Client: The target is Glutaredoxin 1 from Pseudomonadota: MITVYTKDFCPFCVQAKKQLDTMGFEYKEINIEADAKTRNWLIEQGHRTMPQIYHNGKLLVEGGAQGLAKLTEDEIRTLTGEFDFDISMKL

The starting nanobody is: QVQLQESGGGLVQPGGSLRLSCAASGSSISNYDLGWYRQDPGKGRELVALINDGGFAIYAGSVKGRFTISRDNAKNTVYLEMSSLKPEDTAVYYCNAETNDFPGPYLEFWGQGTQVTVSS

Structure prediction before any mutation:
């Protein structure tokens, strides 16, 4: 499951979600503005910007929306293991 | 804090081009997301283009392919190159700088705006 962490008033968050929608990926969105525990957890991971994109509790890509924009549809499918059920390909 | 001043607006015919500039002072722009917004009278401001501190740019759908945002951190300046201008691009264009550090406080700074009019 892809998770997109967002905040209010975040055009780069909108861009990342639009990319995933256009490519046909399912994801859940977690807006950190109302969830201090999640916000603090993201700070502890070293993140400074939104969005951040995770898959099954691990970072999918460095660089948020910019990093996601560099990935092709096939690269995202490989990182999420949608072709072969091998979750270790996430590395 | 950051002070922003736009220039380069004016009257242009449909299909024409303009380059907007936004000179920043008071602080370096290198740590900010920089943007251009536009507004018709009586309406809210809409995003035209935004560029992050790493140079990644996004655009409103209505201007994609026609407008290009860029930043020159050494000159403390952000630009909007506008081409293939249409009457619906007529608006006051505002330069914007926003903090890009979500653990820190959200701060935003705005210029005074520059008028772009696309008309025959």
């Amino acid at each position: 499951m892809i998770t997109v962490y967002t905040k209010d008033f975040c055009p780069f968050c909108v861009q990342a979600k639009k990319q995933l929608d256009t490519m046909g990926f399912e994801y859940k969105e977690i807006n950190i503005e109302a969830d201090a525990k999640t916000r603090n957890w993201l700070i502890e991971q070293g993140h400074r910007t939104m969005p951040q994109i995770y898959h099954n509790g691990k970072l999918l890509v460095e660089g948020g929306a910019q990093g996601l924009a560099k990935l092709t549809e096939d690269e995202i499918r490989t990182l999420t293991g949608e072709f072969d059920f091998d979750i270790s390909m996430k590395l | 804090q950051v002070q922003l001043q736009e220039s380069g607006g004016g009257l242009v015919q449909p299909g024409g081009s303009l380059r907007l500039s936004c000179a920043a002072s008071g602080s370096s722009i290198s740590n900010y997301d920089l943007g251009w917004y536009r507004q018709d009278p009586g309406k809210g401001r809409e995003l035209v283009a935004l560029i992050n501190d790493g140079g990644f740019a996004i655009y409103a759908g209505s201007v994609k392919g026609r407008f290009t945002i860029s930043r020159d951190n050494a000159k403390n300046t952000v630009y909007l190159e506008m081409s293939s201008l249409k009457p619906e691009d007529t608006a006051v264009y505002y330069c914007n700088a926003e903090t890009n550090d979500f653990p820190g406080p959200y701060l935003e700074f705005w210029g005074q705006g520059t008028q772009v009019t696309v008309s025959s």

Consultant: All structures here are computed, and each effect on binding comes from a calculated assessment of the interface rather than an experiment.

Client: The first candidate is G104L, numbering straight along the chain. The binder's G104, in CDR3, only grazes target R39. What happens?

Consultant: The replacement is predicted to improve binding, so it is carried forward. L104 brushes target R39 and R48, too lightly to explain much. Replacing a flexible glycine may steady the loop.

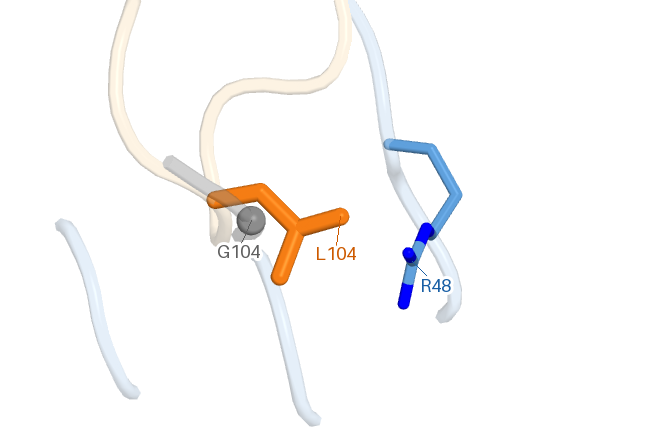
G104L beside target R48, with the old side chain gray, the new one orange and target residues blue. Here and below, any dashes link polar atoms that lie close in one sampled model; the description keeps to bonds found in a majority of the models.

Client: What about N52L, F56Y and I58L in CDR2? All rest on target F12, while F56 also meets A65, Q66 and A69, and I58 meets P11 and Q15.

Consultant: Together they are predicted to impair binding severely. No reliable pose emerges, so there are no new contacts to interpret. Even similar side chains may fit this patch poorly, but no single replacement can be blamed.

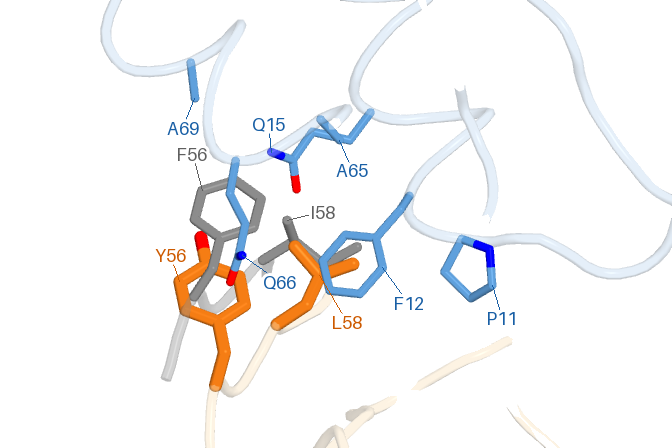
I58L and F56Y with target P11, F12, Q15, A65, Q66 and A69.

Client: Next come L50V, N52D and D101A. The binder's L50 sits against target P11 and F12, N52 against F12, and D101 forms a salt bridge with R48.

Consultant: This set is predicted to be very harmful. V50 and D52 keep the same partners, but A101 hardly reaches R48, and the binder's F102 and P103 lose their backbone hydrogen bonds to target R39. Removing the salt bridge may loosen CDR3, though a charge beside F12 could also cost something.

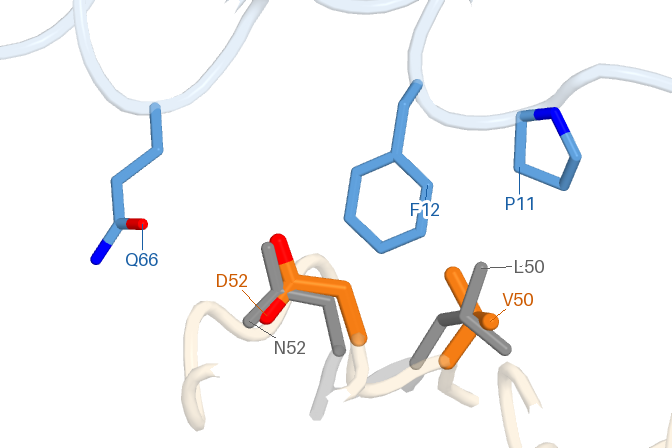
L50V and N52D with target P11, F12 and Q66.

Client: And I58D alone, where the isoleucine lies against target P11, F12 and Q15?

Consultant: It is predicted to impair binding greatly. The pose shifts, with D58 meeting target F9 and V14 and hydrogen bonding to the C10 backbone. Other contacts form, but the binder's L50 and F56 both leave F12. A carboxylate probably makes a poor substitute for a hydrophobic side chain on this largely nonpolar patch.

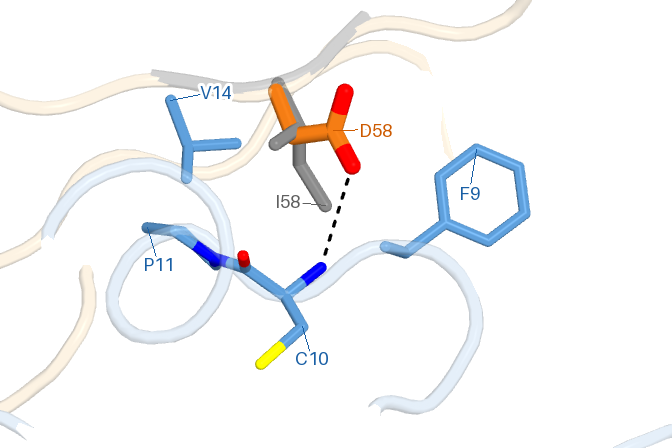
I58D with target F9, C10, P11 and V14, the old binder laid onto the new pose.

Client: How does I51F fare? That CDR2 isoleucine has only a glancing contact with target F12.

Consultant: The prediction is that it is very harmful. F51 stays just as marginal, while binder Y106 gains target F9 and framework residue L47 loses target P11. Position 51 usually points into a nanobody's core, so the larger ring may distort the support for CDR2.

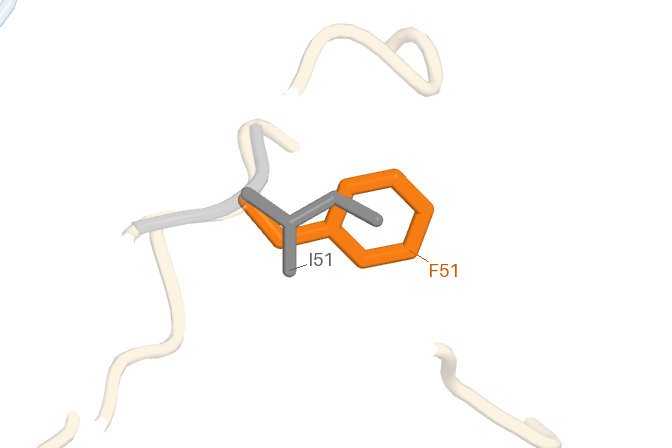
I51F, with no target residue close enough to be drawn.

Client: Consider G54N with P103V. G54, in CDR2, skims target Q66. P103, in CDR3, leans on target I43 and R48, and its backbone hydrogen bonds to R39.

Consultant: The pair is predicted to be helpful, and both join G104L in the best design so far. N54 still only skims Q66, and V103 keeps I43 and R48 without the hydrogen bond. Binder D101 now packs against R48, while F102 loses target L42. CDR3 may settle better without proline, but the credit cannot be divided.

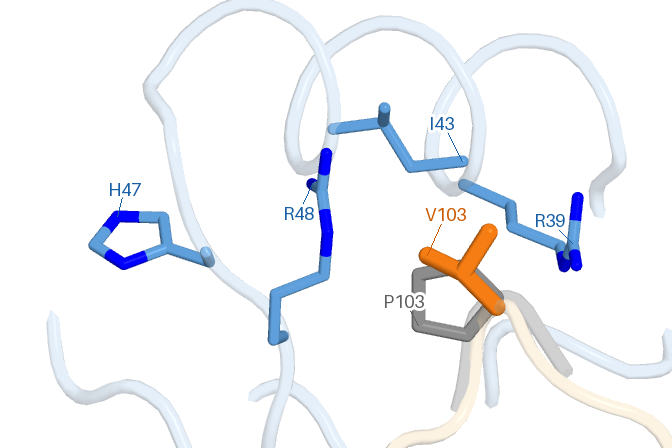
P103V with target R39, I43, H47 and R48.

Client: What of E98D, N100A and Y106R in CDR3? E98 and Y106 have no lasting target contact, and N100 lightly touches target R48 and T49.

Consultant: These are predicted to improve binding, and all are kept. R106 lies against target F9, D98 grazes it, and A100 stays peripheral. The binder's D33 gains target F12, while N52 loses a hydrogen bond to Q66. Arginine can stack on an aromatic ring, which may help here, although its contribution is not isolated.

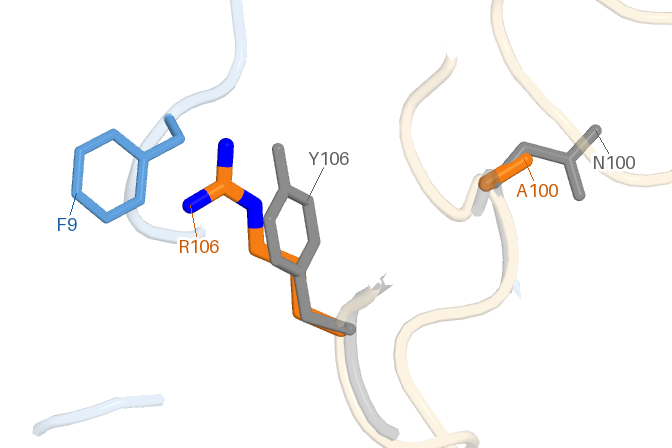
N100A and Y106R with target F9.

Client: Now take N52M and F102I. N52 touches target F12. F102 nestles among target I32, R39, I43, H47, R48, T49 and M50, with backbone hydrogen bonds to R39 and R48.

Consultant: Binding is predicted to be badly impaired. M52 still touches F12, and I102 keeps the hydrogen bonds but no longer packs against R39 or H47. New hydrogen bonds to target Q66 and K7 do not compensate. Isoleucine probably fills this pocket less well than a flat ring, though N52M may share the blame.

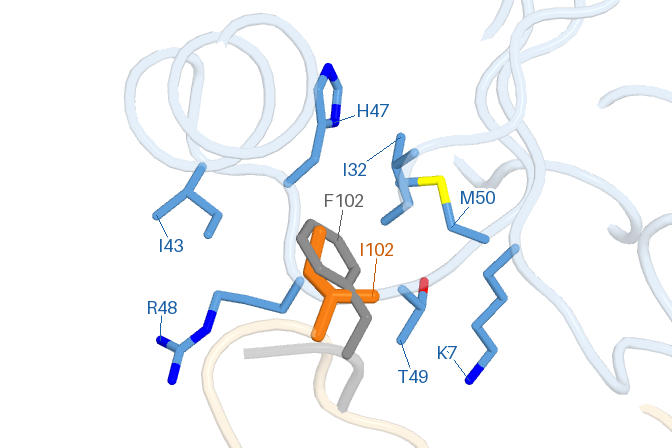
F102I with target K7, I32, I43, H47, R48, T49 and M50.

Client: What do D33N and L107E do? The binder's D33, in CDR1, rests on target F12, and L107, in CDR3, has no persistent contact.

Consultant: They are predicted to be harmless but no help, so neither is kept. N33 holds the F12 contact, E107 stays clear of the target, and binder F102 picks up target K7. Apparently position 33 does not need its charge.

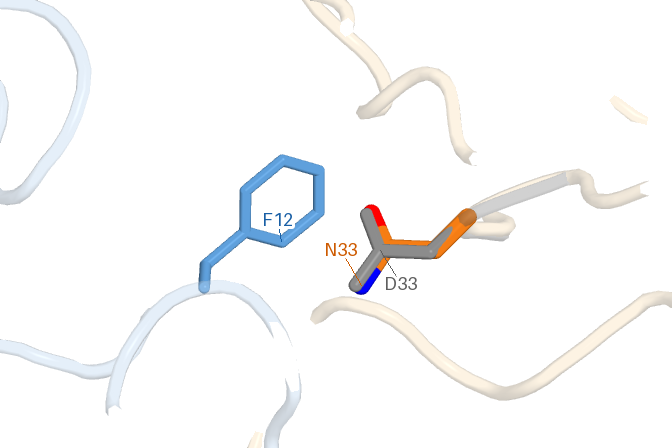
D33N with target F12.

Client: Suppose we combine F56L and R106N. F56 covers target F12, A65, Q66 and A69, and R106 lies on F9.

Consultant: That is predicted to be strongly harmful. L56 misses A69, N106 makes no steady contact, and binder D33 loses F12, although N54 engages target Q66 more closely. Both new side chains probably fall short of surfaces the old ones covered.

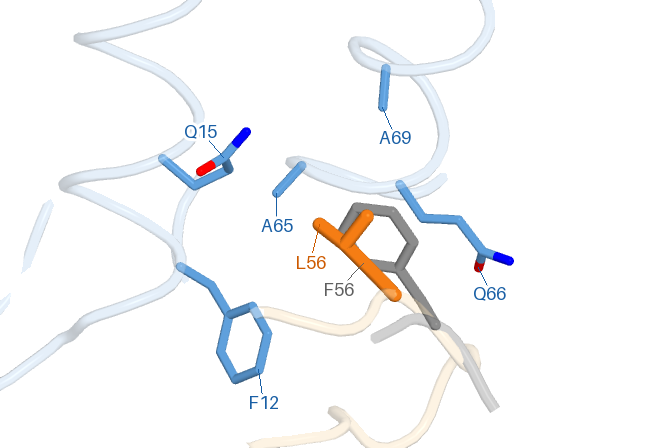
F56L with target F12, Q15, A65, Q66 and A69.

Client: How about L50N, D101S and R106M? L50 touches target P11 and F12, D101 packs and forms a salt bridge with R48, and R106 meets F9.

Consultant: This candidate is predicted to impair binding. N50 keeps the same neighbors, S101 trades the salt bridge for a hydrogen bond to the R48 backbone, and M106 contacts target K7 instead of F9. A polar group on a nonpolar patch, the lost charge pair and the lost ring contact could each contribute.

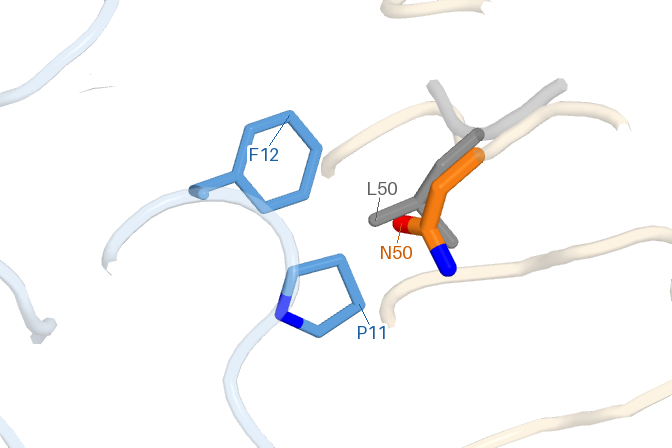
L50N with target P11 and F12.

Client: And I51V, I58L and R106L? I51 grazes target F12, I58 contacts P11, F12 and Q15, and R106 rests on F9.

Consultant: The combination is predicted to be very harmful. V51 still only grazes F12, L58 loses P11, and L106 leaves F9 for target K7 and E33. Leucine branches differently from isoleucine, so shape may matter at 58 alongside hydrophobicity, but the other replacements cloud that reading.

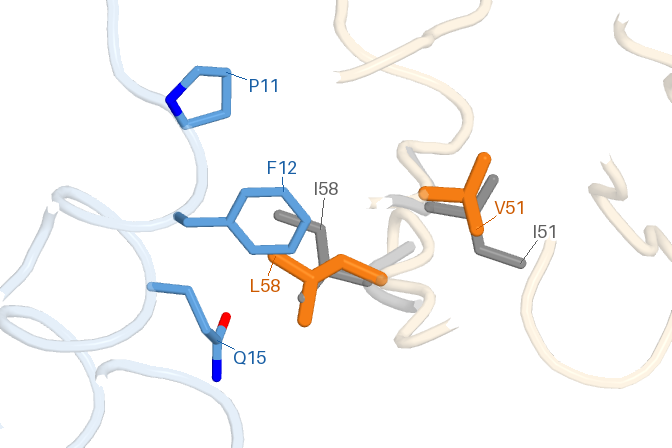
I58L and I51V with target P11, F12 and Q15.

Client: What happens with Y32F and T99S? The binder's Y32, in CDR1, has no stable target contact, and T99, in CDR3, just brushes target K7.

Consultant: Predicted binding is essentially unchanged, and they are left out. Both positions remain peripheral, which probably explains the tolerance. Hydrogen bonds appear from binder N52 to target Q66 and from the V103 backbone to target R39, without evident benefit.

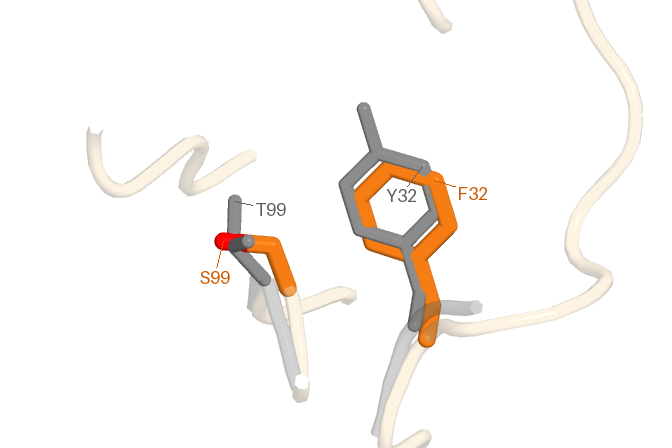
T99S and Y32F, with no target residue close enough to be drawn.

Client: What about V103A by itself? The valine leans on target I43 and R48.

Consultant: It is predicted to be harmless, with no real gain, so valine stays. A103 keeps I43, loses R48 and makes a backbone hydrogen bond to R39. Those changes may offset each other, and the valine's extra bulk seems dispensable.

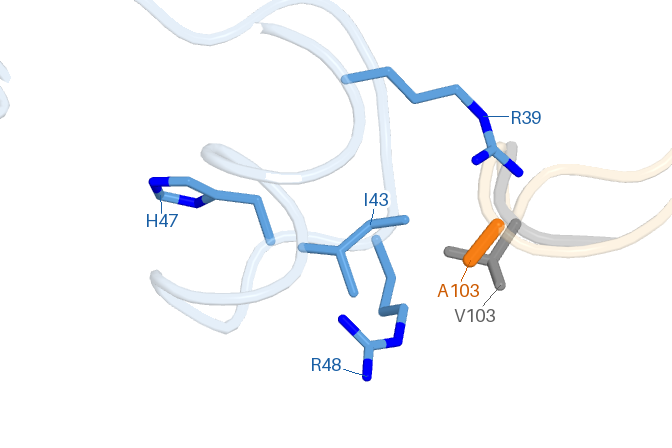
V103A with target R39, I43, H47 and R48.

Client: Then consider D98K with V103I. D98 lightly touches target F9, and V103 sits against I43 and R48.

Consultant: These are predicted to impair binding sharply. Both positions keep their partners, and binder R106 even gains a salt bridge with target E33, so the contacts do not explain the drop. Reversing the charge at 98 might disturb CDR3, or isoleucine might crowd position 103.

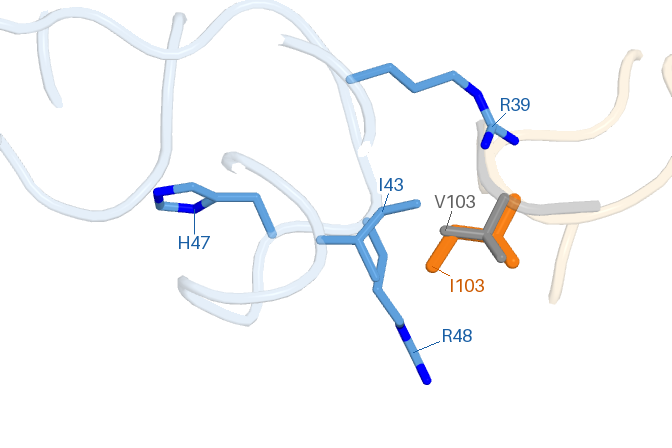
V103I with target R39, I43, H47 and R48.

Client: How do F56T and F102Y fare? F56 spans target F12, A65, Q66 and A69, while F102 occupies the pocket that includes target I32, I43 and M50.

Consultant: They are predicted to be highly harmful, and no trustworthy pose is found. Threonine removes a broad ring, and tyrosine adds a hydroxyl that the pocket may not accommodate. Either could be responsible.

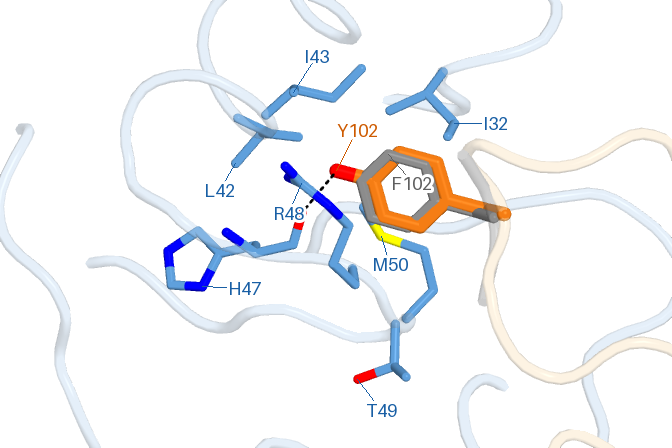
F102Y with target I32, L42, I43, H47, R48, T49 and M50.

Client: And F56N alone, replacing that same ring against target F12, A65, Q66 and A69?

Consultant: This replacement is predicted to impair binding severely. N56 retains only Q66, and binder D33 also loses F12. With nothing else replaced, this is the clearest sign that the site favors a large hydrophobic side chain over a small polar one.

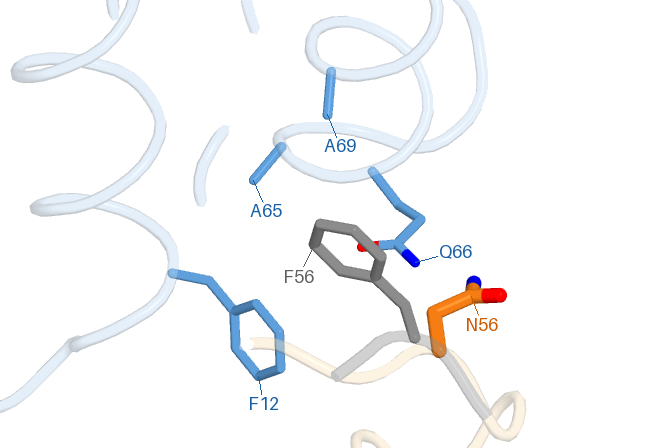
F56N with target F12, A65, Q66 and A69.

Client: What about F56L with V103T? F56 again starts on target F12, A65, Q66 and A69, and V103 on I43 and R48.

Consultant: The pair is predicted to be harmful, though less so than F56L with R106N. L56 again misses A69, T103 keeps the valine's partners, and the binder's N54 backbone hydrogen bonds to target Q66. Since position 103 tolerates alanine, the smaller side chain at 56 is the likelier cause, although threonine's polarity may contribute.

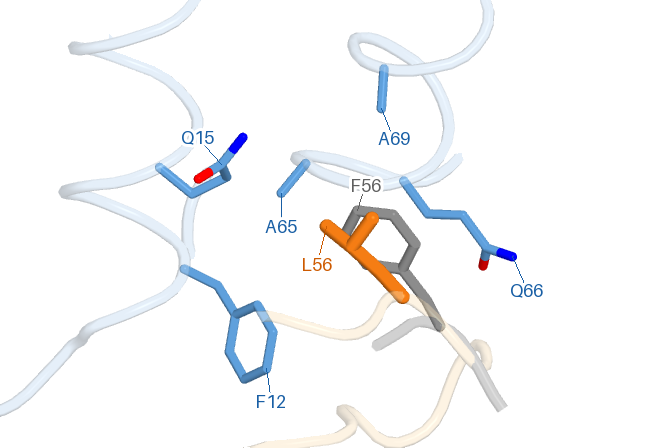
F56L with target F12, Q15, A65, Q66 and A69.

Client: Which design comes out best overall?

Consultant: The one carrying G54N, E98D, N100A, P103V, G104L and Y106R. It is predicted to bind far better than the starting nanobody, and its modelled interface is confident.

Its sequence is: QVQLQESGGGLVQPGGSLRLSCAASGSSISNYDLGWYRQDPGKGRELVALINDNGFAIYAGSVKGRFTISRDNAKNTVYLEMSSLKPEDTAVYYCNADTADFVLPRLEFWGQGTQVTVSS

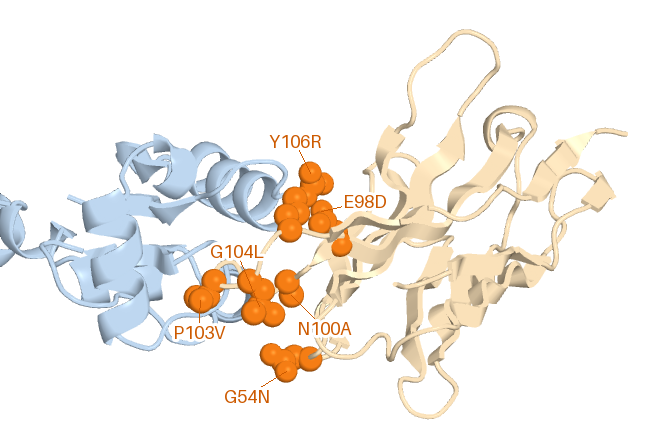
The whole final complex, with the target pale blue, the binder pale orange and side chains that differ from the start as orange spheres.

Client: So what does this target want from a binder?

Consultant: The predictions favor hydrophobic coverage of two areas. Around target P11 and F12, they favor the binder's L50, I58 and F56, supported by D33, L47 and N52, with the F56 ring reaching across to target A65, Q66 and A69. In the pocket formed by target I32, R39, I43 and H47 through M50, they favor phenylalanine at binder position 102, secured by backbone hydrogen bonds.

Beside that pocket, they favor aspartate at 101 to pair with target R48, valine or alanine at 103, and leucine over glycine at 104. They also favor arginine at 106 against target F9. Support for the choices at 50, 52, 101, 102 and 106 comes only from combined replacements. Binder positions 32, 33, 99 and 107 appear to tolerate the changes tried.

The clearest things to avoid are a negative charge at 58, a small polar residue at 56 and a bulky ring at 51. Extra hydrogen bonds or salt bridges elsewhere do not, by themselves, guarantee better predicted binding.